# Designing a minibinder against UPF0179 protein DRJ33_06715

An arginine on a helix of the target offered a binder both a positive charge to pair with and a long stem to lie against. Nearby strands and loops presented a mixture of charged and hydrophobic side chains. The target was UPF0179 protein DRJ33_06715 from a Candidatus Verstraetearchaeota archaeon, possibly one domain of it, and the binder was an 89-residue miniprotein.

Target sequence: MTPMAKKVLTLIGVRQARVGYKFVFERLLPECKLCDLYQVCMESLEPGRVYVVIGVRDIFHSCPIHEKGVRVVEVQEAEVEATVKPQFAVEGGIITFNPIKCENANCPYASLCMPIGLRPGDKCKIVKVGERIKGSPCGLSLVRVLLQKV

Starting binder: QIEIPLYYSEGGIGDIIDFVKDLIFARLIKSDKRFIRAVLRNYELNKEDKKLSEEEVKELKRLLREFFKKKKLKVNFEVSKDSLTLEIQ

Backbone model:
């Protein structure tokens, strides 16, 4: 049984609080440790993962690092675009994520082969199978996919 | 000096303006450089495969000039189709 993406409440800057906004979560600022909202802002999410806003609530708070304050949002881990070998490119399939190291720094597909927000060993559902990549500098036959960590 | 690749996002040039506002504020409060890099990374994460039109570049220039003038900030900037360069005094 594949678990669905977990919905979490958190706070983000008001300027970014819109459905569809994506961000990489990081726990960066020591001044936030003194904030009453620290648990909601900083301890509800896993560092290094990409989140997407799926809902916005009318609850606002001031914040020392966000000029217009923060707003409560509902987030979940974002779907991540990546590449896989064609044998794994089956919509609905569950794979174990393995990044494809790109040795060519100028490869236009590097961000798909080593995407932000996934780690080796993550179990991912293939949500969508996209186009086949031909003519990559590495010579590999690859397929664009949309992954959701499970 | 900060050089920012320009590209379209879901909020249009409004997202670029909001990004610049956040960046300027982070600089004014002397935020950790890692936070500033995170702001830049999140801006790129929301990019779309679409470039700004010449009309959008013109409007972006106008809005940035208005913002810096209103805030009385000495920020020199250059806007092209591919990049925005900011020099914060």
């Amino acid at each position: 049984m594949t678990p669905m993406a977990k919905k979490v409440l958190t706070l983000i800057g008001v300027r970014q609080a819109r459905v569809g906004y994506k961000f990489v979560f990081e726990r960066l600022l020591p001044e936030c440790k003194l904030c009453d909202l620290y648990q909601v802002c900083m301890e509800s999410l896993e560092p290094g993962r990409v989140y997407v806003v799926i809902g916005v609530r009318d609850i606002f708070h001031s914040c020392p690092i966000h000029e217009k304050g923060v707003r409560v949002v509902e987030v979940q881990e974002a779907e991540v675009e990546a590449t896989v070998k064609p044998q794994f490119a089956v919509e609905g399939g569950i794979i174990t994520f393995n990044p494809i190291k790109c040795e060519n720094a100028n490869c236009p597909y590097a961000s798909l082969c080593m995407p932000i927000g996934l780690r080796p060993g993550d179990k991912c559902k293939i949500v969508k199978v996209g186009e086949r990549i031909k003519g990559s500098p590495c010579g590999l036959s690859l397929v664009r996919v949309l992954l959701q960590k499970v | 000096q900060i050089e920012i690749p320009l590209y379209y996002s879901e909020g249009g040039i409004g997202d670029i303006i909001d990004f610049v506002k956040d960046l300027i504020f982070a600089r004014l409060i002397k935020s950790d450089k890692r936070f500033i890099r995170a702001v830049l990374r999140n801006y790129e994460l929301n990019k779309e495969d679409k470039k700004l039109s010449e009309e959008e570049v013109k409007e972006l220039k106008r809005l940035l000039r208005e913002f810096f003038k209103k805030k009385k900030l000495k920020v020199n900037f250059e806007v092209s189709k591919d990049s925005l360069t900011l020099e914060i005094q």

All structures and outcomes were computed, not measured, with each effect judged by comparing predicted interfaces.

At the start, the binder's first helix ran past target Arg15, Arg18 and the loop from Ile65 to Glu67. Its second helix followed the target strand from Tyr21 to Val24 and the loop beyond. Each variant was built on the working design, the best so far, and compared with it. Below, residues belong to the binder unless marked as the target's.

## Glutamate in place of Asp18, tryptophan in place of Phe25, methionine in place of Arg41

This variant came out far behind in the prediction and had no dependable binding pose. Asp18 had rested against target Arg15, Phe25 against target Ile65, His66 and Glu67, and Arg41 had formed a salt bridge with target Glu26. Methionine could not supply that charge, and tryptophan may have crowded the loop.

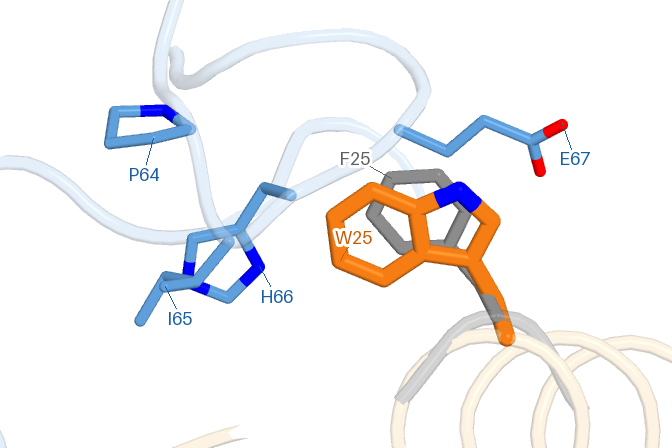
Tryptophan in place of Phe25, laid onto the earlier pose beside target Pro64 to Glu67, with the old side chain gray, the new one orange and target residues blue. Each close-up shows one of several predicted models, with close polar atoms joined by dashes; some don't hold up in repeat predictions, and the text doesn't count them.

## Isoleucine in place of Asp15, tyrosine in place of Phe25, leucine in place of Ile29

Together these first-helix changes were predicted to be strongly deleterious, leaving the binder's placement uncertain. Phe25 and Ile29 had both leaned on target Ile65, and their replacements were chemically mild. Losing the salt bridge between Asp15 and target Arg18 was the more obvious possible cost.

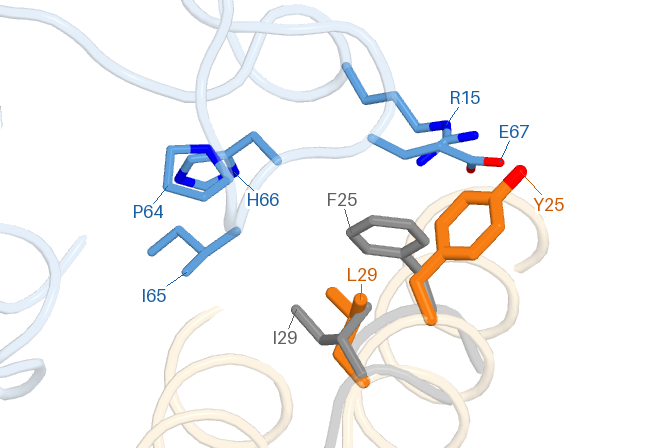
Tyrosine in place of Phe25 and leucine in place of Ile29, laid onto the earlier pose near target Arg15 and Pro64 to Glu67.

## Glutamate in place of Asp15, leucine in place of Val39, arginine in place of Lys70

The variant came out ahead in the prediction and became the working design. Glu15 kept the salt bridge to target Arg18, perhaps reaching it more comfortably with its extra carbon. Positions 39 and 70, in the second and third helices, had no lasting target contact before or after, so any contribution was probably indirect.

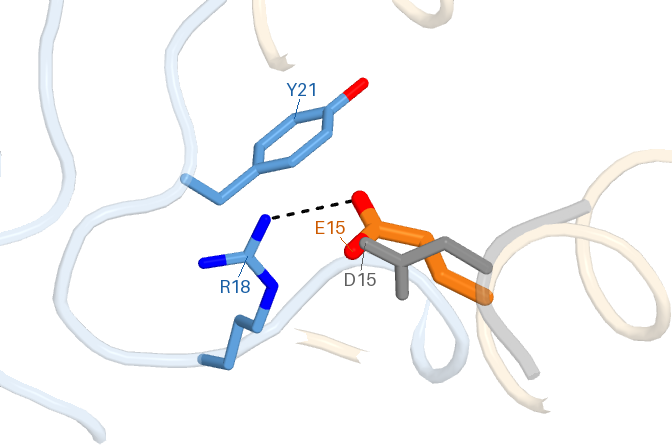
Glutamate in place of Asp15, with target Arg18 and Tyr21.

## Glutamate in place of Leu40, isoleucine in place of Arg41, phenylalanine in place of Asn42

The prediction put this variant far behind, with no reliable pose. Arg41 had lain against target Val24 and paired with target Glu26, while Asn42 had touched target Phe23 and hydrogen-bonded to the backbone of target Val24. Neither hydrophobic replacement could make those polar links. Leu40 had no steady target contact, though a charge there might have disturbed the binder's fold.

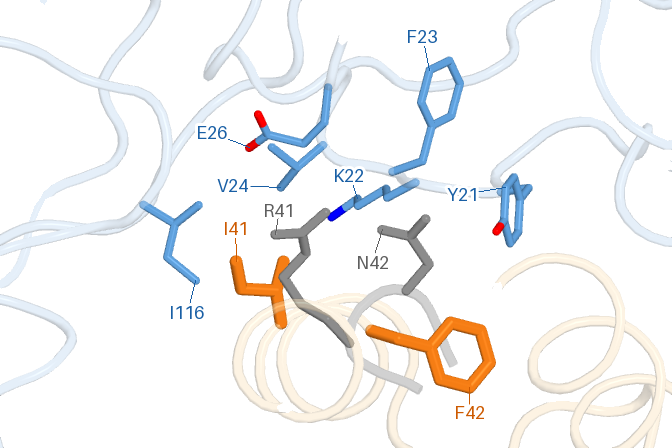
Isoleucine in place of Arg41 and phenylalanine in place of Asn42, with target Tyr21 to Val24, Glu26 and Ile116.

## Asparagine in place of Glu15, isoleucine in place of Arg41, phenylalanine in place of Asn42

These changes were predicted to be highly deleterious, and again no trustworthy pose emerged. Neutral asparagine also gave up the salt bridge to target Arg18. Leu40 was intact this time, which cast suspicion on the shared changes at 41 and 42 without isolating them.

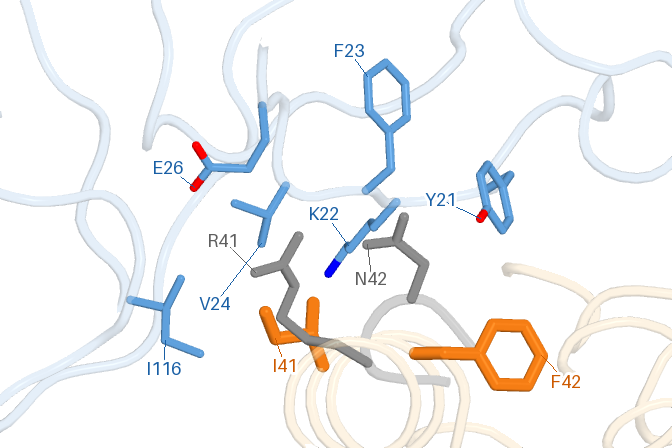
Isoleucine in place of Arg41 and phenylalanine in place of Asn42, near the target's Tyr21 to Val24 strand and Glu26.

## Tyrosine in place of Ile17, arginine in place of Lys21

This first-helix pair came out far behind in the prediction, and the pose shifted. Ile17 had made no steady contact, whereas Tyr17 touched target Arg15 and hydrogen-bonded to target Glu67. Lys21 had lain along target Arg15; Arg21 brought its like charge close to it and bridged to target Glu67.

Glu10 and Asp18 gained salt bridges too, but Asp22 lost its links to target Arg15 and Gln16, and Phe25 left target Ile65. The new contacts apparently did not repay those losses.

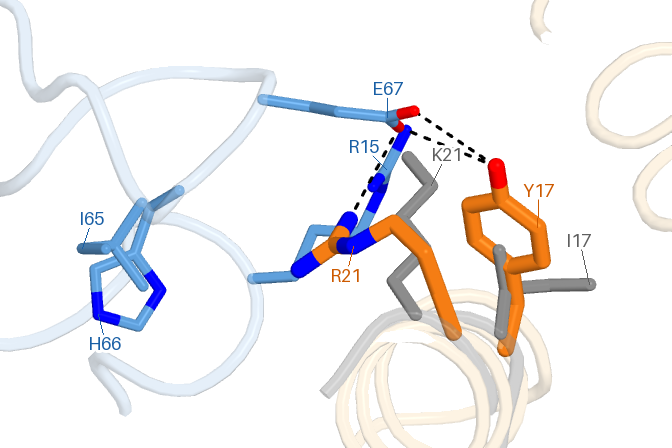
Tyrosine in place of Ile17 and arginine in place of Lys21, with the old binder laid onto the new pose near target Arg15 and Ile65 to Glu67.

## Phenylalanine in place of Glu15, serine in place of Asp18, isoleucine in place of Phe25

A strongly deleterious effect was predicted. Phe15 lay against target Arg18 and Tyr21 but could not form the salt bridge. Ser18 still touched target Arg15, now without a complementary charge, and Ile25 kept target Glu67 while losing target Ile65. Removing two acids beside the target's arginines plausibly cost more than the new ring supplied.

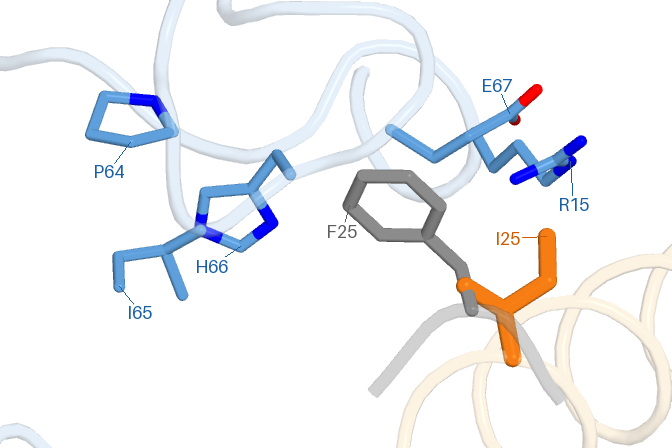
Isoleucine in place of Phe25, with target Arg15 and Pro64 to Glu67.

## Glutamate in place of Lys21, lysine in place of Leu45

The variant fell far behind in the prediction and could not be placed with confidence. An acid at 21 might have suited target Arg15, which Lys21 had touched, but target Glu67 was also nearby. Leu45, in the second helix, had covered target Lys22 and Phe23, where lysine probably brought charge repulsion and poorer hydrophobic contact.

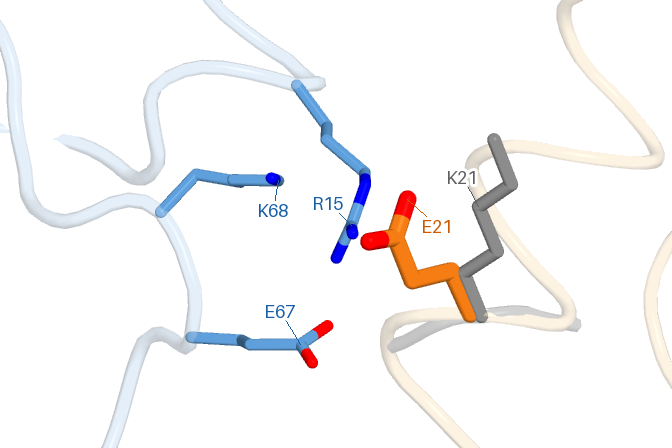
Glutamate in place of Lys21, laid onto the earlier pose near target Arg15, Glu67 and Lys68.

## Asparagine in place of Asp22, leucine in place of Phe35, alanine in place of Leu45

This combination was predicted to be severely deleterious and yielded no credible pose. Asp22 had held target Arg15 by a salt bridge and target Gln16 by a hydrogen bond, and asparagine removed its charge. Phe35 had sat against target Leu29 and Ile65, and Leu45 against target Lys22 and Phe23. Smaller side chains may have left both patches poorly covered.

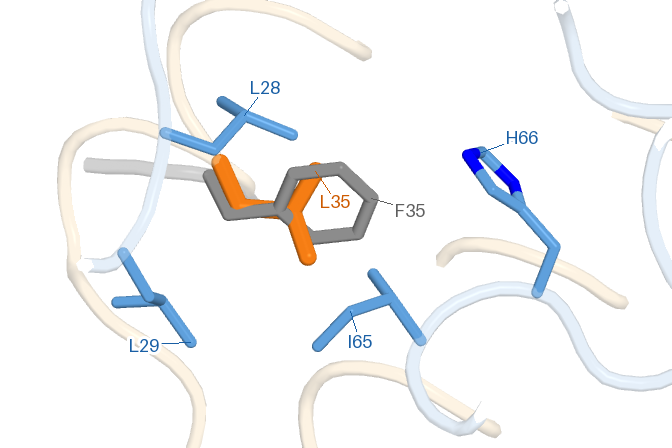
Leucine in place of Phe35, with target Leu28, Leu29, Ile65 and His66.

## Serine in place of Asp22, leucine in place of Ile29, serine in place of Asn46

In the prediction the variant finished far behind, its pose unresolved. Serine could not reproduce the salt bridge from Asp22 to target Arg15. It may also have been too short to replace Asn46, which had touched target Tyr21 and hydrogen-bonded to the backbone of target Lys22. Ile29 had only grazed target Pro64 and Ile65.

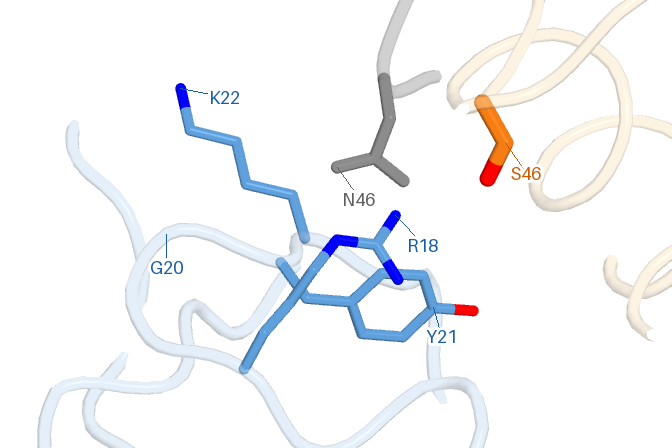
Serine in place of Asn46, with target Arg18, Gly20, Tyr21 and Lys22.

## Threonine in place of Ser9, tyrosine in place of Phe67

These changes were predicted to be beneficial, and both entered the working design. Neither position 9, in a loop, nor 67, in the third helix, touched the target steadily before or after. However, neighboring Glu10 regained a salt bridge to target Arg18 that it had made in the starting design, possibly because threonine steadied the loop.

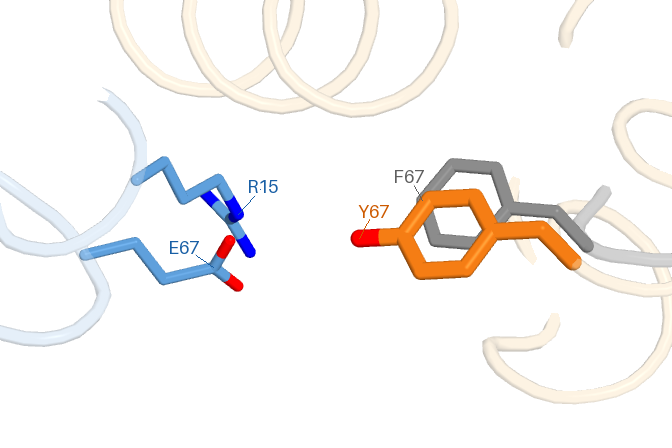
Tyrosine in place of Phe67, with target Arg15 and Glu67.

## Tyrosine in place of Glu10, glutamate in place of Asp22, asparagine in place of Asp32

The variant came out far behind in the prediction, in an altered pose. Tyr10 rested on target Arg18 without the former salt bridge. Glu22 hydrogen-bonded to target His66 instead of holding target Arg15 and Gln16, so keeping the charge had not kept the partners. Loop residue 32 went from brushing target Leu29 to brushing target Arg27. Lys21 moved from target Arg15 to target Glu67, and Arg34 left target Leu28, suggesting a general slip across the site.

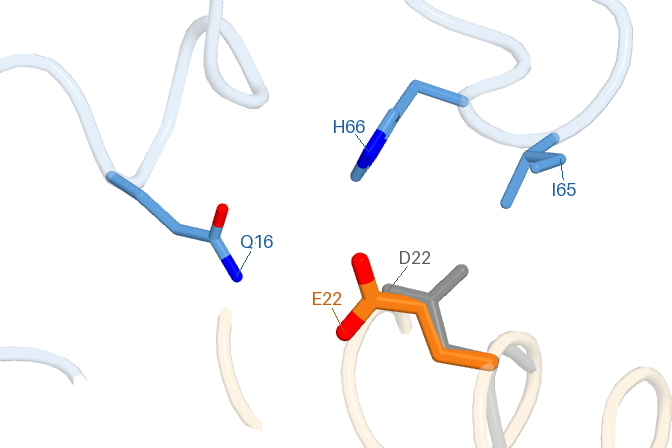
Glutamate in place of Asp22, with the old binder laid onto the new pose near target Gln16, Ile65 and His66.

## Arginine in place of Lys21, phenylalanine in place of Tyr67, lysine in place of Arg70

This set was predicted to be deleterious. Arg21 lay against target Arg15 as lysine had, with the positive charges now close, which may have been unfavorable. The other two changes undid parts of earlier gains at positions with no steady target contact, and could equally have been responsible.

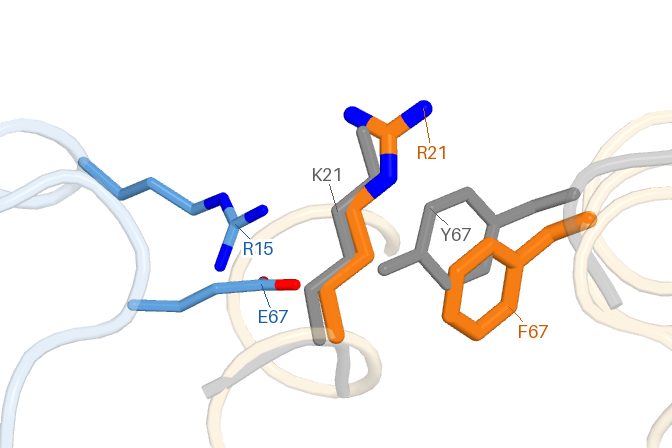
Arginine in place of Lys21 and phenylalanine in place of Tyr67, with target Arg15 and Glu67.

## Tyrosine in place of Ile17, leucine in place of Phe19, tyrosine in place of Phe25

The prediction placed this variant ahead, and it became the working design. Positions 17 and 19 had no steady target contact before or after, and Tyr25 stayed against target Glu67 but lost the contact with target Ile65. The contacts did not explain the gain. Both tyrosines had appeared in variants that fell far behind, so their effect seemed to depend on the accompanying changes.

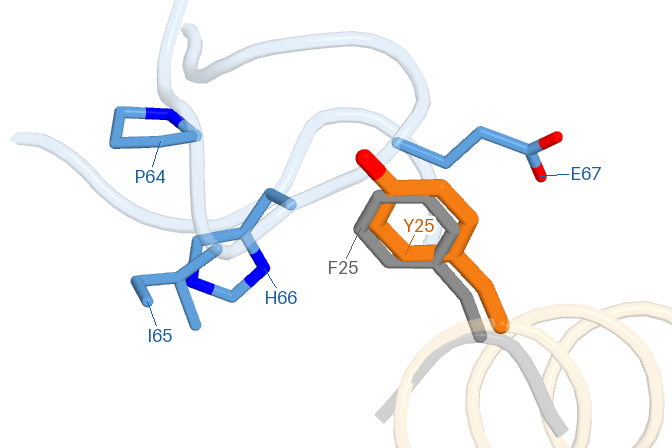
Tyrosine in place of Phe25, with target Pro64 to Glu67.

## Asparagine in place of Glu15, leucine in place of Lys21, phenylalanine in place of Tyr67

The predicted effect was strongly deleterious. Leu21 still touched target Arg15 and removed the like charge that Lys21 had by now brought close to it. Phe67 lost the slight contact of Tyr67 with target Glu67. Asn15 only skimmed target Arg18, and Glu10 lost its salt bridge there too. Giving up both bridges was the likeliest cost.

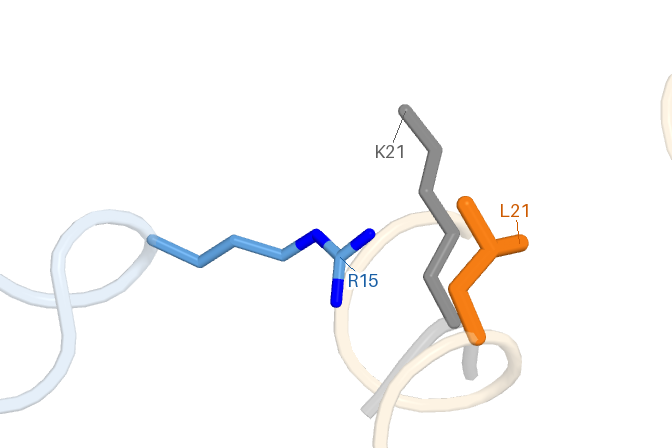
Leucine in place of Lys21, with target Arg15.

## Glutamate in place of Arg34, tyrosine in place of Phe35, glutamine in place of Asn46

These second-helix changes were predicted to be roughly neutral and were not kept. Arg34 had lain on target Leu28 and hydrogen-bonded to its backbone, whereas Glu34 hardly reached it. Tyr35 kept target Leu29 and Ile65 but lost target His66. Gln46 preserved the contacts of Asn46, including the backbone hydrogen bond to target Lys22. Tyr25 and Ile29 settled against target Ile65, perhaps offsetting the losses.

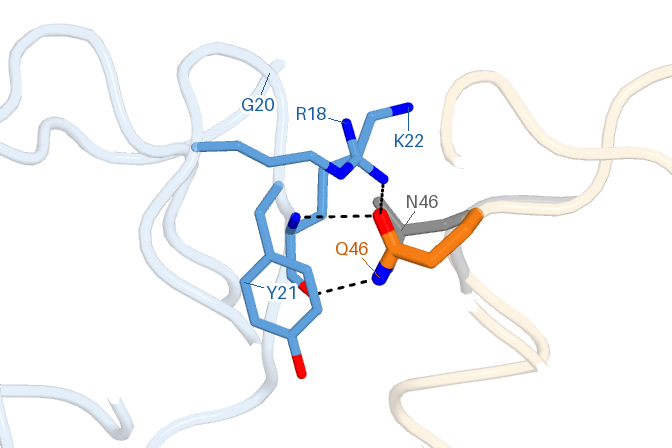
Glutamine in place of Asn46, with target Arg18, Gly20, Tyr21 and Lys22.

## The final design and what the target favored

The best design carried Thr9, Glu15, Tyr17, Leu19, Tyr25, Leu39, Tyr67 and Arg70. It came out far ahead of the start in the prediction, with a confidently modelled interface.

Final binder: QIEIPLYYTEGGIGEIYDLVKDLIYARLIKSDKRFIRALLRNYELNKEDKKLSEEEVKELKRLLREYFKRKKLKVNFEVSKDSLTLEIQ

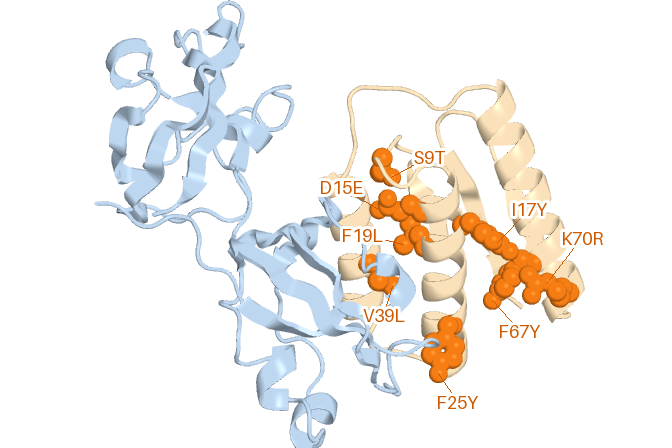
The final complex, with the target pale blue, the binder pale orange and side chains that differ from the start as orange spheres.

Because changes always came in groups, the preferences at single positions were inferences. The predictions favored acids facing the target's arginines: Glu10 and Glu15 at target Arg18, and Asp18 and the short Asp22 at target Arg15, with Asp22 also bonding to target Gln16. Position 21 did best as lysine, and position 25 as tyrosine or phenylalanine against target Glu67.

Along the second helix, they favored an aromatic ring at 35 against target Leu29 and Ile65, positive Arg41 opposite target Glu26, and hydrophobic Leu45 over target Lys22 and Phe23. Amide side chains at 42 and 46 suited the backbone of the target strand, with glutamine tolerated at 46. Arg34 bonded to the backbone of target Leu28 but appeared replaceable.

The predictions disfavored variants that removed those acids, lengthened Asp22, made positions 41 and 42 hydrophobic, or shrank or charged Leu45. New contacts that came with a shifted pose also fared poorly.